Designing a nanobody against a Faecalibaculum DeoR-type protein

The target is an HTH deoR-type domain-containing protein from Faecalibaculum, and the chain shown may be only one domain of it. The binder is a 125-residue nanobody. All structures and binding effects here, however plausible, are computed rather than measured.

Target sequence: MGHIPVPPFFRSAFLYTCFMNTDKKARQRQAAIRDLLQKQEVVTIREFCETLHASVATIRKDLTLLEERGCLRRVRGGAVSTEGTPRNTVYVSRLHLNEQEKTQIADQAVRLIQPHMKLILDAGTTCARLAQRILEEEIPCTVWTPNLTAIQILSRSPKITLMSAGGILDRDHNRFQGPVPGEFYADLYFLSPDGFCCGQATGTDQEESLRKRSFASQSDKVICLVEPSKEGRVAPFEIFCPAVTITEKGISSK

Starting nanobody: QVQLQESGGGLVQAGGSLRLSCAASGGILSDYLMGWFRQAPGKEREFVAASNWLVGMIYYADSVRGRFTISRDNAKNTVYLEMNSLKPEDTAVYYCAASRDQLAFNWRPDEYDFWGQGTQVTVSS

The two are predicted to dock like this:
Amino acid sequence: MGHIPVPPFFRSAFLYTCFMNTDKKARQRQAAIRDLLQKQEVVTIREFCETLHASVATIRKDLTLLEERGCLRRVRGGAVSTEGTPRNTVYVSRLHLNEQEKTQIADQAVRLIQPHMKLILDAGTTCARLAQRILEEEIPCTVWTPNLTAIQILSRSPKITLMSAGGILDRDHNRFQGPVPGEFYADLYFLSPDGFCCGQATGTDQEESLRKRSFASQSDKVICLVEPSKEGRVAPFEIFCPAVTITEKGISSK
Amino acid sequence: QVQLQESGGGLVQAGGSLRLSCAASGGILSDYLMGWFRQAPGKEREFVAASNWLVGMIYYADSVRGRFTISRDNAKNTVYLEMNSLKPEDTAVYYCAASRDQLAFNWRPDEYDFWGQGTQVTVSS
Repeated sequence: MGHIPVPPFFRSAFLYTCFMNTDKKARQRQAAIRDLLQKQEVVTIREFCETLHASVATIRKDLTLLEERGCLRRVRGGAVSTEGTPRNTVYVSRLHLNEQEKTQIADQAVRLIQPHMKLILDAGTTCARLAQRILEEEIPCTVWTPNLTAIQILSRSPKITLMSAGGILDRDHNRFQGPVPGEFYADLYFLSPDGFCCGQATGTDQEESLRKRSFASQSDKVICLVEPSKEGRVAPFEIFCPAVTITEKGISSK
Repeated sequence: QVQLQESGGGLVQAGGSLRLSCAASGGILSDYLMGWFRQAPGKEREFVAASNWLVGMIYYADSVRGRFTISRDNAKNTVYLEMNSLKPEDTAVYYCAASRDQLAFNWRPDEYDFWGQGTQVTVSS
């Protein structure tokens, strides 16, 4: 359910928040915002206010909430539709979550890469942010990845030898399911687990958790990227205890 | 501010070995990204090896991997570069460098704040 379980001494604040989120008038207004964006690819805050008879403050709050849910993208002075992209997949739901922290993590992670290294770059939006940083820093390297978004990013660099996982695309997680070639051995393996607690990476899918263990066995060093939504979370399947962990607060090693 | 002094250079026959030392003063080595660079006559300064103590990672240029080893002695506040199987192409002035930013791009000379004077290594055929 909610963002974070509130300690017992804040229980009534949680119930108050639940009542605010079920406001029928707000839900109707938010649905109208989405309807306007179906008709007009770009709508200004002024247009929302005039059409919906609501204040600027109210419209901005609604746009922020809808953007967090992946229903639209805010732009200067308004919003644009995300119509035509896959909505409500696990990948899309994470795309805008903790964007600043993911950037901070990727900024640190890219500093561990040296020219001509061989990398395994796993699935997920944090690893996609790292791919962007690799592209921006123009680091020549070899990258094997199942990450569809990372493939798209890194294909733009003439300095990258890009090896794509093949096989079936898991559209929910935006990842290919093919194996790492047996002869490929990475200097660094970067991943973002579904949960990280007490030095342990955990996953929500057994097959993917076993794949991550396989990737680690073909790598010199495992670098675990942990953004705030994963910290303290224990998912059902144990993966491993990584040697290096990066959060928005810094790097630690075992 | 940390100050760096290299020693251990000299003339050696191809296939031979040398150990370079970089003694630090005015700072503790573990607070810095430490790197070795070299510059041959008429060429630009190039990366040789680096050690990031924060994450326990050691980096080598491809041209020296397997032949050179970077290490440290915390009691002596000194970083070493052990060079084995030396080739005439290894002839250069070798520099020790330190960066305050332990997450600096370790192969880029402009990321390093402090530099030693350099020590000459000459490998004869």

Numbering is sequential along each chain, with no antibody scheme. The site centers on a target helix bearing Gln108, Val110, Arg111 and Leu112, and the following loop, Ile113 to Met117. The nanobody's CDR3 lies along this stretch and reaches the target's Glu137 and Ile139. Its CDR2 meets the same stretch, along with target strand residues Leu188, Lys221 and Ile251. Each mutant is compared with the parent sequence, meaning the best design up to that point.

1. It would seem that Gln102Arg, in CDR3, leaves predicted affinity for the target higher. Neither side chain holds a steady contact with the target, so the contacts do not explain the gain. Arg102 joins the parent sequence.

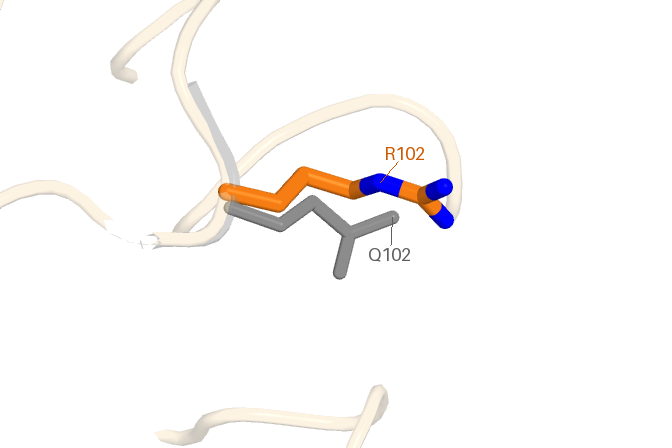
Gln102Arg, with the old side chain gray and the new one orange; target residues are blue in the close-ups, though none is near enough to appear here. Only one of the repeated predictions is pictured each time, with dashes for its possible hydrogen bonds; the description keeps to bonds found in a majority of the models.

2. Together, Asp101Glu, Leu103Tyr and Ala104Val in CDR3 push predicted binding sharply downward. The pose shifts, and Glu101 fails to keep the salt bridge that Asp101 makes with the target's Arg111. Leu103 packs against target Gln108, Arg111 and Ile251, whereas Tyr103 keeps only the Ile251 packing and the backbone hydrogen bond to Arg111. Position 104 grazes Arg111 either way. The larger side chains may fit poorly around this arginine, but no single mutation can be blamed, and none is kept.

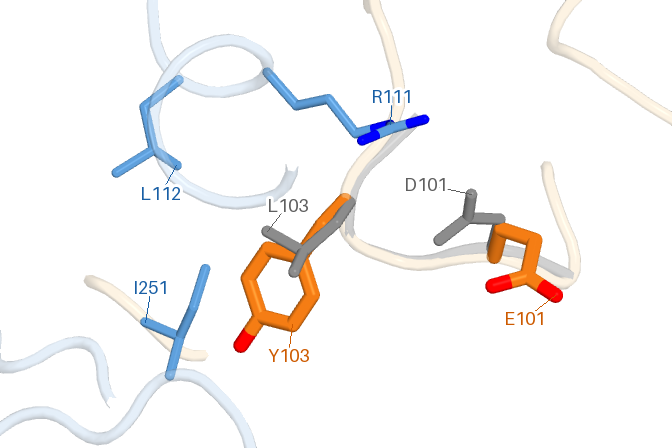
Leu103Tyr and Asp101Glu near target Arg111, Leu112 and Ile251, with the old binder laid onto the new pose.

3. The next mutant pairs Tyr59His in CDR2 with Arg108Ser in CDR3, and its predicted binding is far weaker than the parent's. In the parent, Tyr59 hydrogen-bonds to the backbone of target Leu112 and rests against Gln114 and Met117. The nanobody's Arg108 makes a salt bridge to target Glu137 and a hydrogen bond to its backbone. The shorter replacements could forfeit both anchors, but the mutant cannot be placed reliably, so its contacts are unknown. It is set aside.

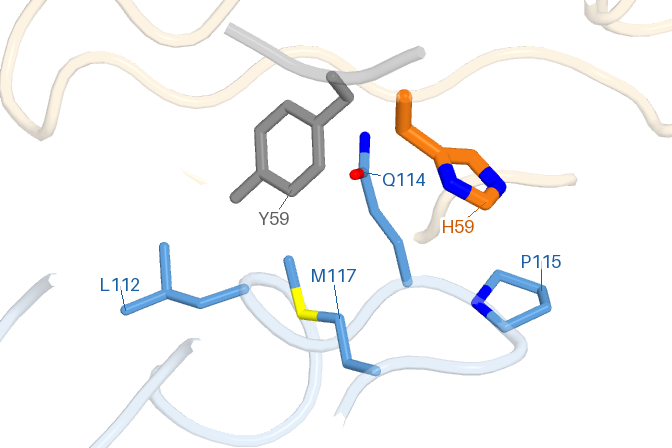
Tyr59His beside target Leu112, Gln114, Pro115 and Met117.

4. For Tyr59Ser alone, predicted binding is lower. Serine touches and hydrogen-bonds to target Gln114, but loses the bond to the Leu112 backbone and the packing on Met117. A hydroxyl evidently does not suffice without the ring that carries it across the site. Tyr59 stays.

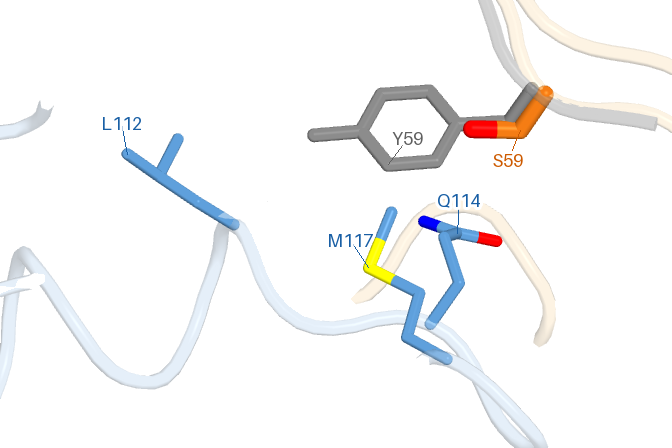
Tyr59Ser beside target Leu112, Gln114 and Met117.

5. Gly56Phe in CDR2 with Leu103Asp in CDR3 appears to leave predicted affinity much lower. Gly56 only brushes target Lys221, while Leu103 lies against target Gln108, Arg111 and Ile251. Putting a charge in that greasy contact could be costly, as could fitting a ring in place of glycine. With no trustworthy pose, both explanations remain guesses, and the parent stands.

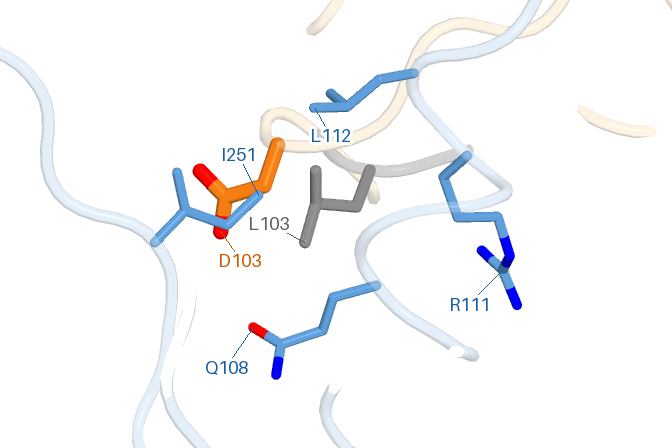
Leu103Asp near target Gln108, Arg111, Leu112 and Ile251, with the mutant laid onto the earlier design's pose.

6. Arg102Pro, Leu103Ile and Trp107Tyr, all in CDR3, drive modelled binding steeply downward. Position 102 still has no steady contact. Ile103 keeps leucine's packing partners but loses the backbone hydrogen bond to target Arg111. Tyr107 retains target Gln114 and Pro115, giving up tryptophan's contacts with Ile113 and Ile139. Elsewhere, the nanobody's Arg108 loses its bond to the target's Glu137 backbone, and the backbone of framework Tyr60 gains one to target Gln114. Proline beside a β-branched residue may distort the loop, though this mutant cannot separate the causes. It is discarded.

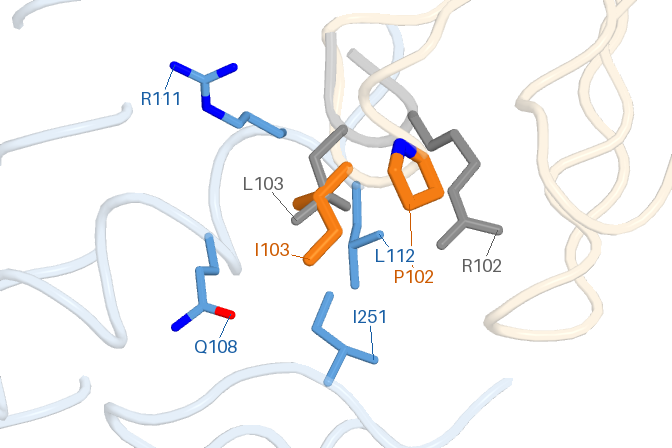
Leu103Ile and Arg102Pro near target Gln108, Arg111, Leu112 and Ile251.

7. With Leu54Tyr in CDR2 and Trp107Val in CDR3, computed binding is far weaker than the parent's. Leu54 hydrogen-bonds through its backbone to target Ser253, and Trp107 spreads over target Ile113, Gln114, Pro115 and Ile139. Valine would cover much less of that surface, but no dependable pose emerges, and either mutation could be responsible. Neither is kept.

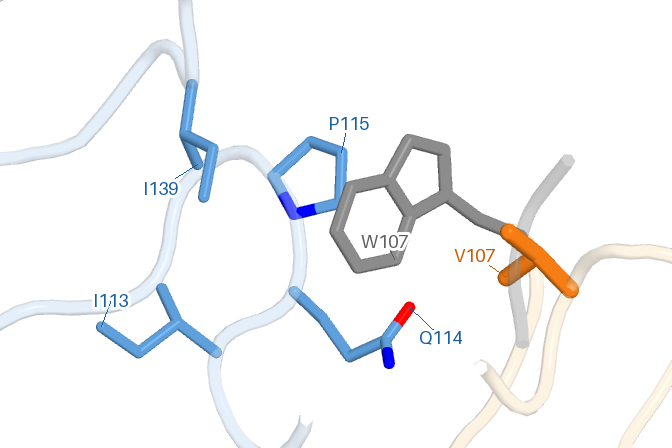
Trp107Val beside target Ile113, Gln114, Pro115 and Ile139.

8. For Trp53Glu in CDR2 with Trp107Tyr in CDR3, predicted binding is higher. Position 53 has no steady target contact before or after. Tyr107 again packs only on target Gln114 and Pro115, and the nanobody's Arg108 again loses its bond to the target's Glu137 backbone, so the contacts do not account for the gain. The result does suggest that Tyr107 alone is not what sinks mutant 6. Both mutations enter the parent sequence.

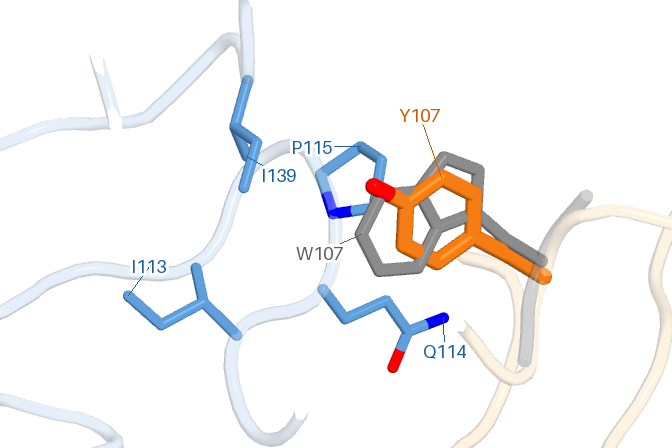
Trp107Tyr beside target Ile113, Gln114, Pro115 and Ile139.

9. It would seem that Leu29Ile in CDR1, Gly56Asn in CDR2 and Glu111Gly in CDR3 together raise predicted affinity. Nanobody positions 29 and 111 make no steady target contact in either form. Asn56 keeps the backbone hydrogen bond that Gly56 by now makes to target Lys221, and adds bonds to Ser253 and the Lys254 backbone. The neighboring Val55 gains packing on target Val244. A small amide suits this polar edge and is a plausible source of the gain, although it is not tested alone. All three mutations carry forward.

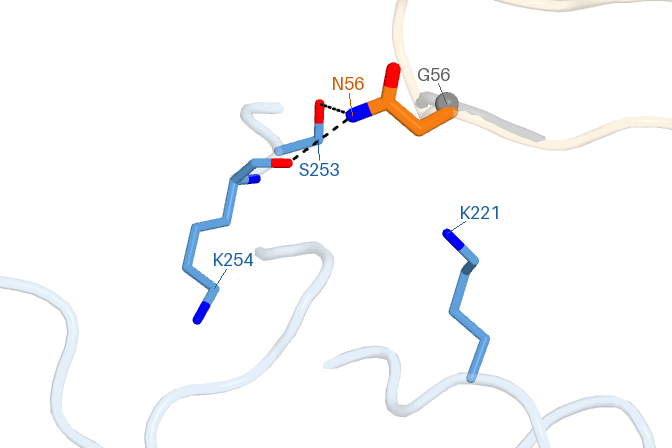
Gly56Asn beside target Lys221, Ser253 and Lys254.

10. Asn56Tyr in CDR2 with Tyr107Leu in CDR3 pushes predicted binding a long way downward. The nanobody adopts a different pose, in which Tyr56 has none of asparagine's hydrogen bonds and no steady contact at all. Leu107 leaves target Gln114 and Pro115, instead packing on Cys197 and forming a backbone-to-backbone bond with Gly232. These new contacts probably reflect the displacement more than any virtue of leucine. The parent is unchanged.

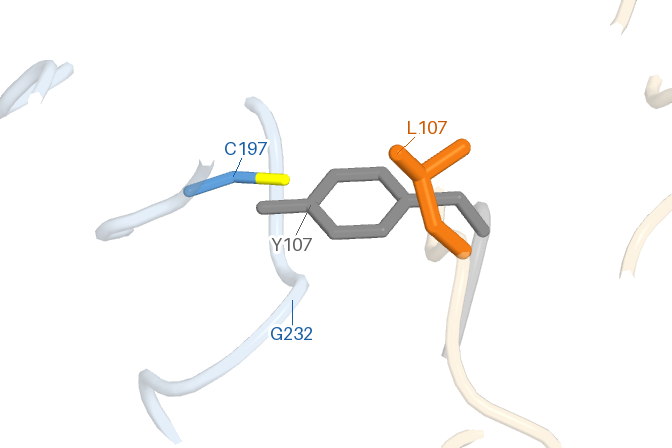
Tyr107Leu near target Cys197 and Gly232, with the old binder laid onto the new pose.

11. The Asn106Ala mutant, altered in CDR3, has stronger predicted binding than the parent. Asn106 hydrogen-bonds to target Gln114 in the starting design, but in this parent it merely skims Arg111. Alanine makes no steady contact, while the nanobody's Met57 gains packing on target Leu112. Removing an underused polar group may let the interface settle more closely. Ala106 is adopted.

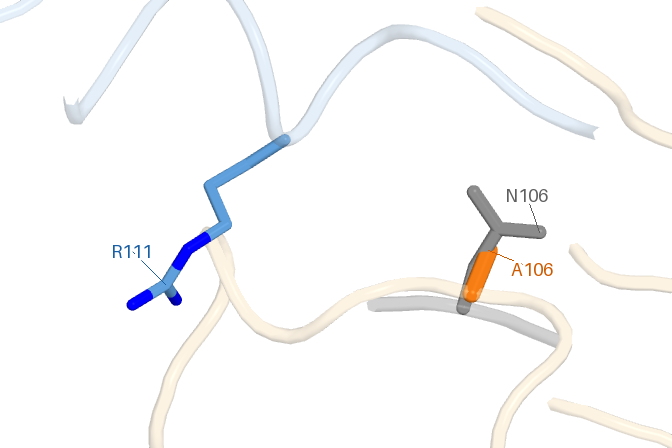
Asn106Ala near target Arg111.

12. For Phe105Pro in CDR3, predicted binding is far lower. Phenylalanine packs against target Val110, Arg111 and Glu137, and proline holds none of these contacts. The losses spread: the nanobody's Met57, Tyr59 and Leu103 stop packing on target Lys221, Leu112 and Gln108, respectively. The ring likely helps seat the whole nanobody, though proline's constrained backbone may add to the damage. Phe105 stays.

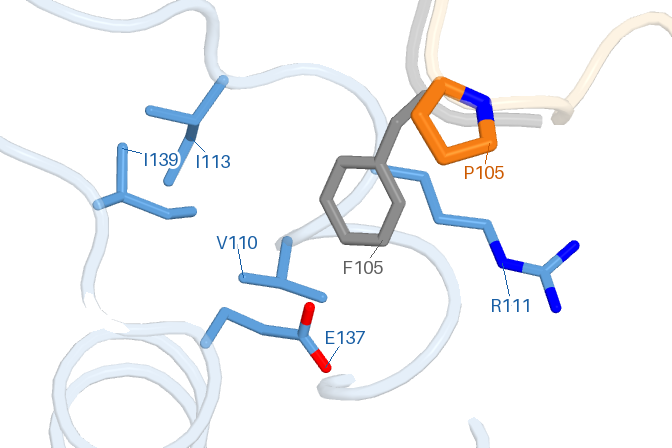
Phe105Pro near target Val110, Arg111, Ile113, Glu137 and Ile139.

13. Tyr59Lys in CDR2 appears to leave predicted affinity much lower. Lysine hydrogen-bonds to the backbones of target Arg111 and Leu112 and still touches Gln114, but lacks tyrosine's packing on Leu112 and Met117. The added hydrogen bond apparently cannot replace a ring lying on nonpolar side chains, and the mutation is dropped.

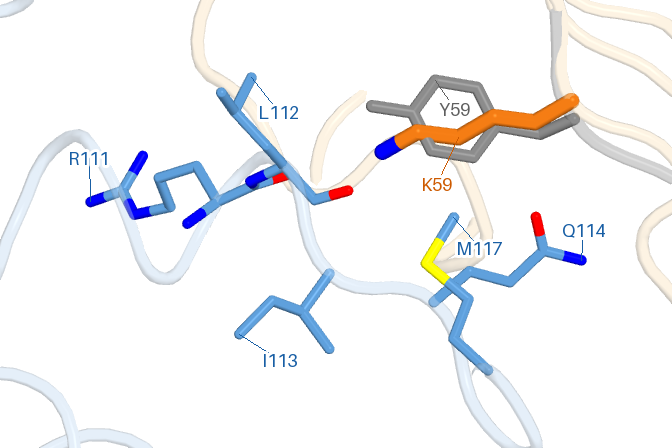
Tyr59Lys beside target Arg111, Leu112, Ile113, Gln114 and Met117.

14. Tyr59Ile also sends modelled binding sharply downward. Isoleucine packs only on target Gln114, losing Leu112, Met117 and the hydrogen bond to the Leu112 backbone, so hydrophobicity alone seems insufficient. Serine, lysine and isoleucine all lose Met117, which suggests that tyrosine's shape and reach matter. The parent keeps Tyr59.

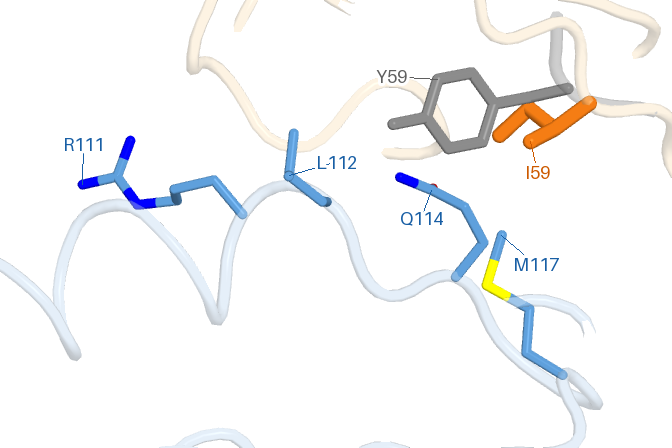
Tyr59Ile beside target Arg111, Leu112, Gln114 and Met117.

15. For Tyr107Trp in CDR3, predicted binding is about steady. Tryptophan keeps target Gln114 and Pro115, adds packing on Ile139 and hydrogen-bonds to the Ile113 backbone, yet brings no clear benefit. Either ring seems to serve. This hints that Trp53Glu contributes to the gain in mutant 8, although the surrounding sequence has since changed. Tyr107 remains.

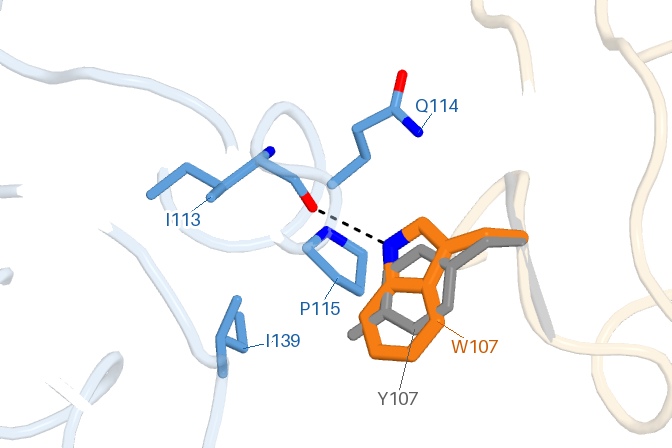
Tyr107Trp beside target Ile113, Gln114, Pro115 and Ile139.

The best design overall is mutant 11, which carries Leu29Ile, Trp53Glu, Gly56Asn, Gln102Arg, Asn106Ala, Trp107Tyr and Glu111Gly. Its predicted binding is far stronger than that of the starting nanobody, and its interface is modelled with confidence.

Final nanobody: QVQLQESGGGLVQAGGSLRLSCAASGGIISDYLMGWFRQAPGKEREFVAASNELVNMIYYADSVRGRFTISRDNAKNTVYLEMNSLKPEDTAVYYCAASRDRLAFAYRPDGYDFWGQGTQVTVSS

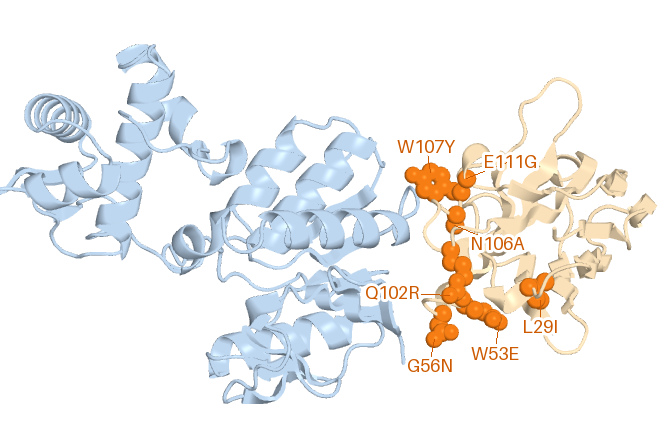
The whole final complex, with the target pale blue, the nanobody pale orange and the side chains that differ from the start as orange spheres.

The predictions favor a binder that covers the target's helix and following loop with aromatic rings. The clearest cases are the nanobody's Tyr59, which bonds to the target's Leu112 backbone while packing on Leu112, Gln114 and Met117, and Phe105, which sits against target Val110, Arg111 and Glu137. At nanobody position 107, either tyrosine or tryptophan can cover target Gln114 and Pro115.

Around those rings, the favored design keeps Leu103 against target Gln108, Arg111 and Ile251, with salt bridges from Asp101 to target Arg111 and from Arg108 to target Glu137. These three nanobody residues are changed only alongside others, so their individual worth is less certain. In CDR2, nonpolar Val55 and Met57 pack around target Leu112, and a small polar Asn56 bonds to target Lys221 and Ser253. Alanine is preferred to asparagine at nanobody position 106.

The predictions argue against serine, lysine or isoleucine at nanobody position 59 and proline at 105. More tentatively, they disfavor bulky rings at 56, aliphatic side chains at 107, and combined changes across 101 to 104. Extra contacts do not guarantee better predicted binding, and a position with no steady contact, such as 102, can still affect it.